Binder replacements at the interface with a Cas6 domain protein

The target was the CRISPR-associated protein Cas6 C-terminal domain-containing protein from Rhodobacterales.

Target sequence: METAPQTGLARVLARPEIVDVQQLAAAWYDQTFTLRLEGAGQGVSADIGGHLRRSFLGALGRGASPEAQASRPCNWEPPCALDVFRREQLRGPKGDGLPKPYLIRAWRRGRDLCVMLRVVGMANDWSMAAVEALTLGIREILPWGRCVRGMSAPPVVAGRSLEIHEIAPEAVPKRVALRFLSPVDASGAPVPECPHSLLTRLIRRADAMSRWNGVALSHETGRDLARHAAGLDYDLTGLRLGHYQSPNRHGQLRRDPALFGRIVIGGDLAPLWPILQIGARCHVGRHAVEGLGAYRLDPVPGSG

Starting binder: MELELVDILDLPEEMKKEFQKSLKEFRKLARKRGARLESMEVLKDANGKEVIAFTFRKKGRRFKLYMRDGKYEVEEIKD

Nothing was measured experimentally; all structures and binding effects are computational predictions.

Step 1. K24->R + R31->K left predicted binding about the same, and the starting binder remained the working design. Both replacements, in the binder's helix, preserved a positive charge and its salt bridge, from position 24 to target D125 and from position 31 to target E166. The lysine gave up arginine's packing against E166 and its hydrogen bond to the target's A26 backbone, at no evident net cost.

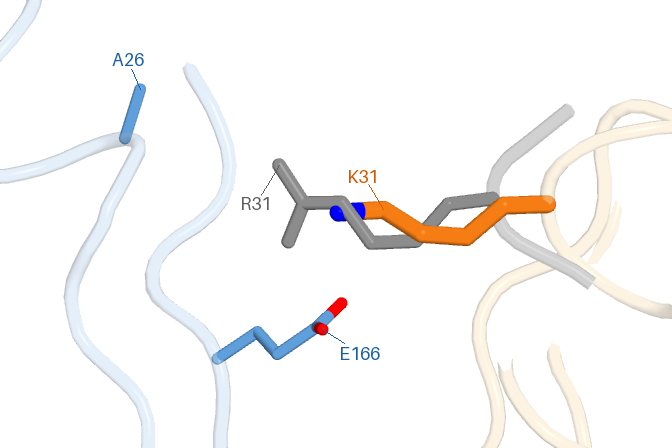
R31->K beside target A26 and E166, with the old side chain in gray, the new one in orange and target residues in blue. These views use one predicted model apiece and draw its polar contacts as dashes; the text goes by what most predictions agree on, which may be fewer bonds.

Step 2. L9->N + Q20->K + L23->F was predicted to weaken binding greatly and was discarded. In the working design, loop residue L9 lay against target V131, E132 and R160. On the binder's helix, Q20 hydrogen-bonded to target Q31 and S127, and L23 touched target I164. The variant could not be placed reliably on the target. Lost nonpolar packing or hydrogen bonding may have contributed, but no replacement was isolated.

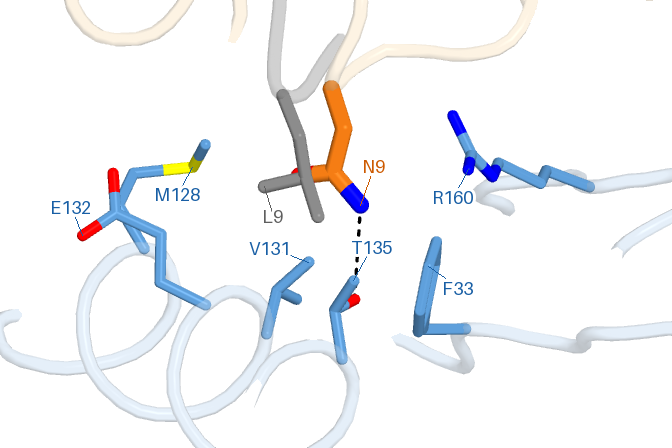
L9->N with target V131, E132, R160 and their neighbors.

Step 3. L23->F + R31->K was far inferior by the score and was not kept. No dependable complex emerged to show what became of the contacts from binder L23 to target I164, or from binder R31 to target A26 and E166. Because the lysine had been tolerated in step 1, the phenylalanine or this particular combination may have been responsible.

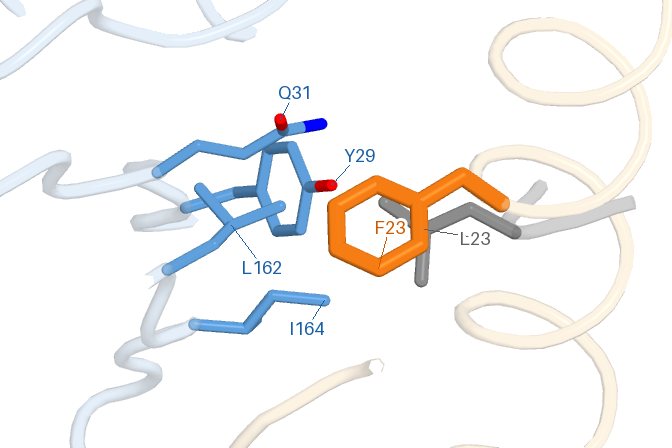
L23->F among target Y29, Q31, L162 and I164.

Step 4. L5->P + L23->F + M40->Q was predicted to strengthen binding and became the working design. Binder F23 retained leucine's contact with target I164 and also reached Y29 and Q31, suggesting that the larger ring covered this patch more fully. Binder Q40, on the first strand, only grazed the target, and loop residue P5 made no stable contact. Binder Q20 traded its hydrogen bonds for one to the target's D125 backbone, while binder R27 and L37 gained hydrogen bonds to target A27 and E166, respectively. The effect of F23 apparently depended on its companions, in a way the contacts did not explain.

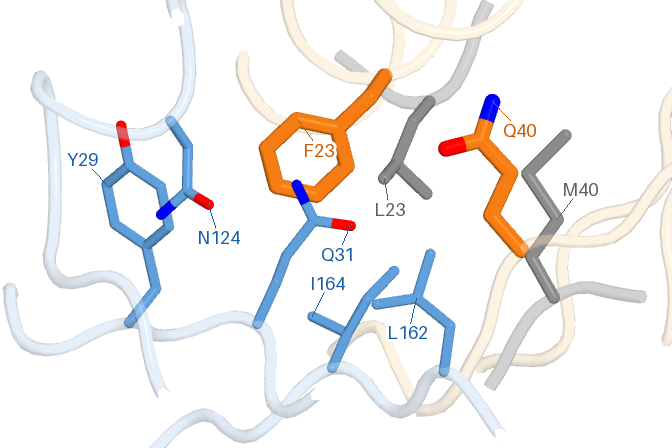
L23->F + M40->Q with target Y29, Q31, N124, L162 and I164.

Step 5. K24->R + S39->E + L43->F proved superior by the score, and all three replacements were carried forward. On the binder's first strand, S39 had only brushed the target, whereas the longer glutamate packed against target S161 and hydrogen-bonded to it. This was a plausible source of the gain, though it was not tested alone. Binder R24 maintained the salt bridge to target D125, and position 43 stayed off the interface. The binder's N-terminal loop also rearranged its contacts, adding packing but losing the salt bridge from D7 to target R160.

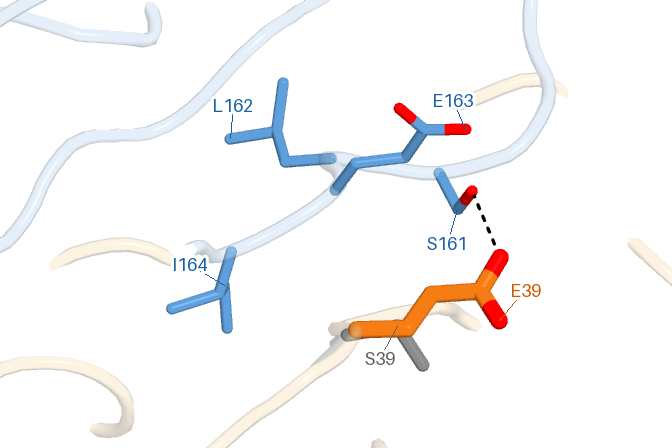
S39->E alongside target S161, L162, E163 and I164.

Step 6. With I8->D + L9->E + Q20->H, predicted binding weakened sharply, and the working design stood. Binder I8 and L9 had covered a largely nonpolar target surface that included F33, M128, V131 and L162, while binder Q20 had hydrogen-bonded to the target backbone. Burying carboxylates on that surface would probably be costly. However, the variant's placement was uncertain, and the histidine may also have contributed.

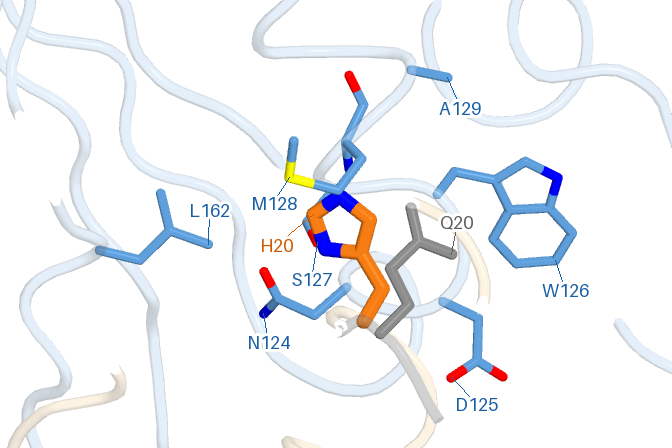
Q20->H, with the variant overlaid on the earlier design's pose, near target D125, W126, M128 and A129.

Step 7. K16->Y + R24->N + E38->I was rejected as far inferior by the score. The replacements removed the positive charges through which binder K16 and R24 had paired with target E132 and D125, a possible cause. Binder E38 had hydrogen-bonded to target I164 through the backbone, which isoleucine could in principle still do, but there was no trustworthy model of the complex in which to check.

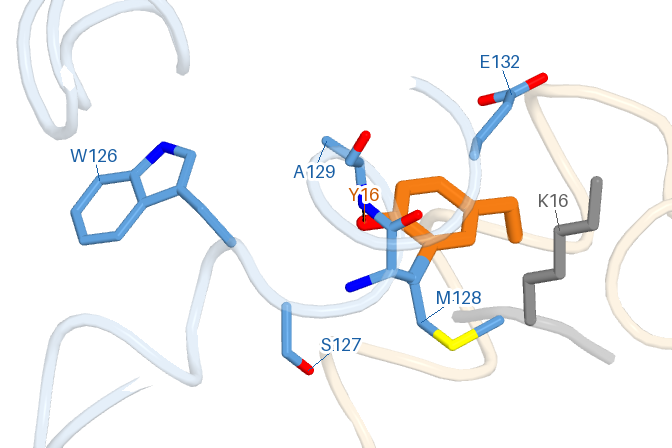
K16->Y near target M128, A129 and E132.

Step 8. E41->Y + R62->K was predicted to strengthen binding and was adopted. Binder Y41, on the first strand, rested on target S161 as the glutamate had, perhaps offering it a broader surface. Position 62, on the binder's third strand, had no lasting contact before or after. Elsewhere, binder Q20 gained a hydrogen bond to the target's A129 backbone, and binder R36 gained a salt bridge to target E166 and a hydrogen bond to the I167 backbone. Binder L37 lost its bond to target E166.

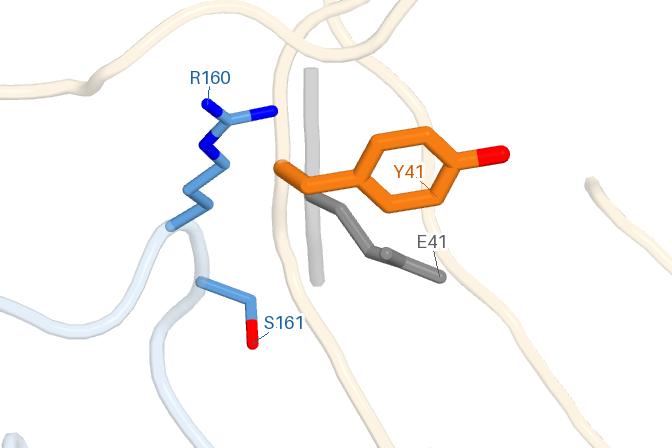
E41->Y beside target R160 and S161.

Step 9. K17->E + K59->E was roughly equivalent by the score and was not retained. Neither binder position, one in the helix and one in a loop, engaged the target with either side chain, which probably explains why charge reversal was tolerated. Binder R36 lost its hydrogen bond to target I167 with little apparent effect.

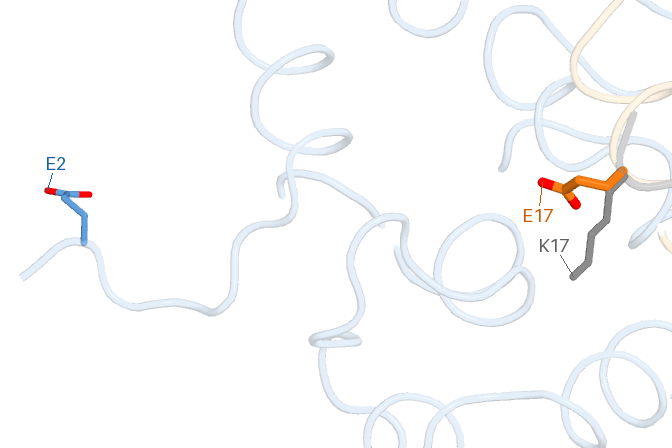
K17->E shown with target E2.

Step 10. K17->R + R31->T greatly weakened predicted binding and was dropped. Binder position 17 again made no stable contact. At position 31, the short, neutral threonine lost both the salt bridge to target E166 and the hydrogen bond to target A26, making it the likelier cause. Binder I8 also lost contact with target F33.

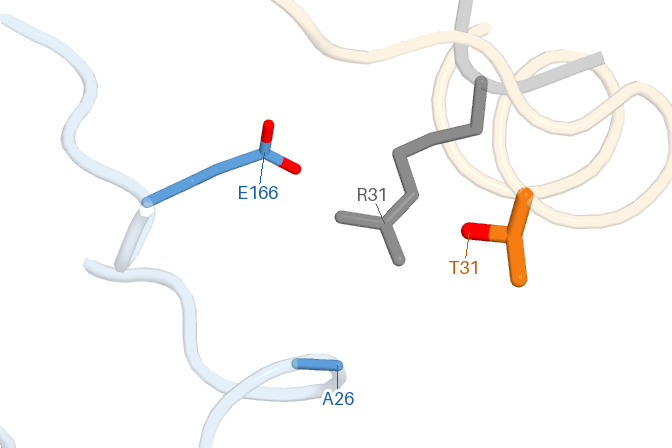
R31->T with target A26 and E166.

Step 11. Y41->E + K78->E was inferior by the score, so the working design kept its tyrosine. The restored glutamate made no steady contact with target S161, and binder Q20 lost its packing against target D125 and W126 and its bond to A129. Since binder position 78 lay off the interface, the result supported, without proving, a role for Y41 in the gain at step 8.

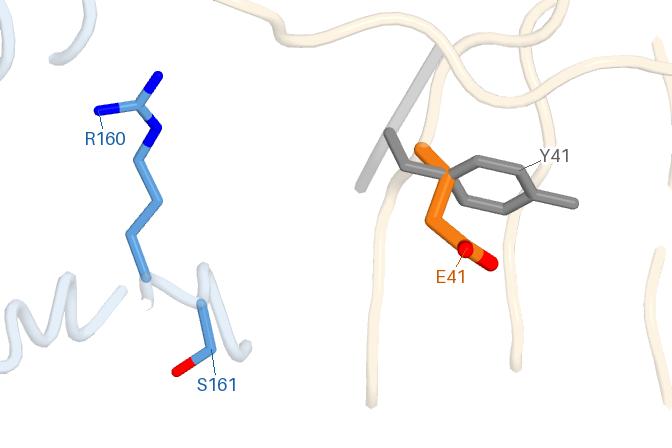
Y41->E next to target R160 and S161.

Step 12. D7->W + R24->H + R27->I was predicted to weaken binding severely and was set aside. Binder D7 had only skimmed target R160. By contrast, binder R24 and R27 had formed salt bridges to target D125 and E166, and R27 had also lain against target Y29. The variant had no reliable bound arrangement, but neither isoleucine nor a mostly neutral histidine would be expected to sustain those charge pairs.

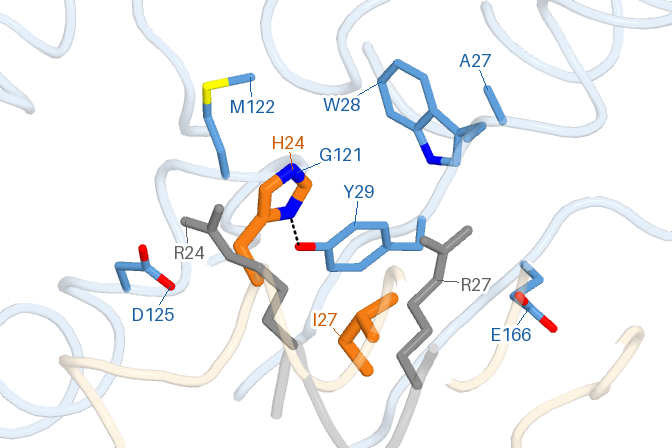
R24->H + R27->I near target Y29, D125 and E166.

Step 13. R31->K + R33->A + K78->E came out far inferior by the score and was not adopted. Binder K31 held the hydrogen bond to target A26 but, unlike in step 1, lost the salt bridge to target E166. Binder R36 also lost its links to target E166 and I167. Binder positions 33 and 78 made no stable contact, although both replacements removed positive charge and may have reduced attraction to the target's acidic residues.

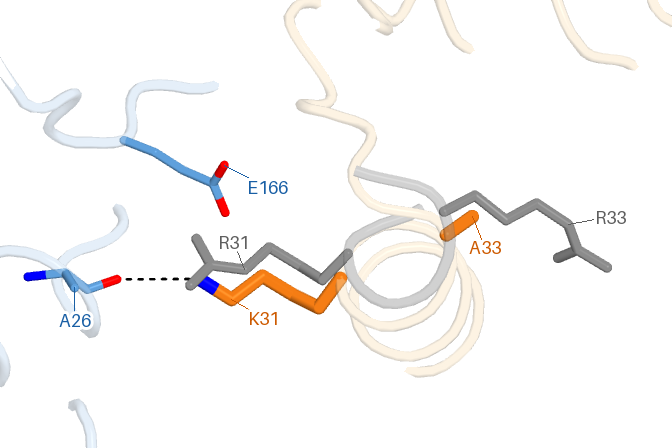
R31->K + R33->A with target A26 and E166.

Step 14. I8->V + K17->H + E39->F was expected to weaken binding greatly, leaving the working design unchanged. Valine shortened the side chain that had met target F33, M128 and L162, and phenylalanine could not reproduce glutamate's side-chain hydrogen bond to target S161. Either seemed a likelier cause than the noncontacting binder position 17, but the complex was too uncertain to distinguish them.

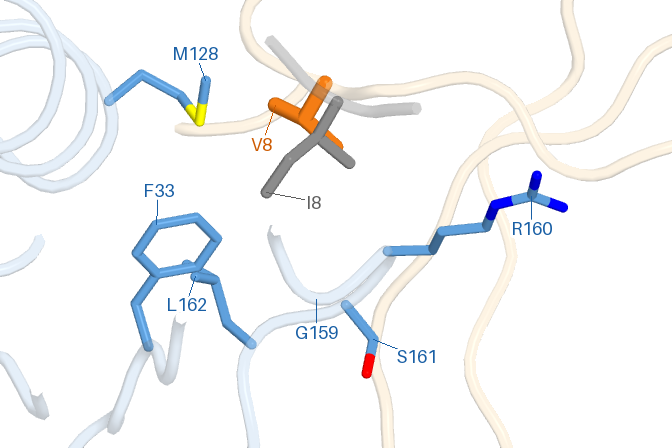
I8->V, with the variant overlaid on the earlier design's pose, among target F33, M128 and L162.

The best design was the one from step 8, which was far superior to the start by the score and had a confidently predicted interface. It carried L5->P + L23->F + K24->R + S39->E + M40->Q + E41->Y + L43->F + R62->K.

Final binder: MELEPVDILDLPEEMKKEFQKSFREFRKLARKRGARLEEQYVFKDANGKEVIAFTFRKKGRKFKLYMRDGKYEVEEIKD

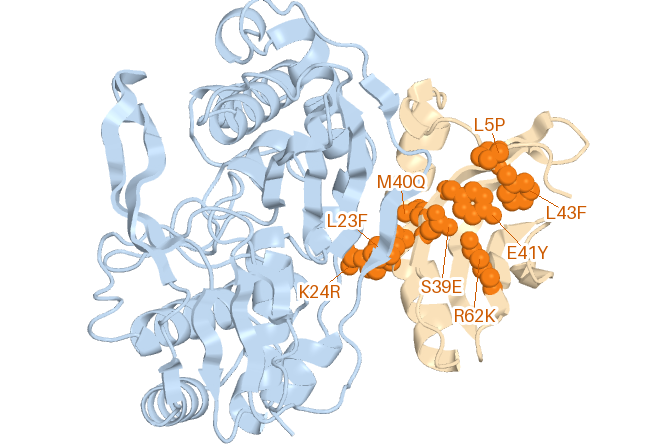
The final complex, with the target in pale blue, the binder in pale orange and side chains that differ from the start as orange spheres.

The predictions favored a binder with a nonpolar center. Binder I8, L9 and F19 together covered target F33, M128, V131 and L162, while binder F23, L37 and F54 gathered around target I164. The aromatic ring at position 23 also reached target Y29, but was favored only in the company of P5 and Q40. The binder's first strand paired with the target backbone at L162 and I164 through positions 40 and 38, with a hydrogen-bonding glutamate at 39 and a tyrosine at 41 beside target S161. Binder Q20 supplied hydrogen bonds to the backbone of a target helix.

Around this center, the predictions favored long, positive binder side chains: position 16 for target E132, position 24 for target D125, and positions 27, 31 and 36 for target E166, with arginine the more dependable choice at 31. They tolerated charge reversal at binder positions 17 and 59, away from the interface. They disfavored combinations that removed the interfacial positive charges, made positions 8 or 9 polar, shortened I8, or replaced Q20, E39 or Y41.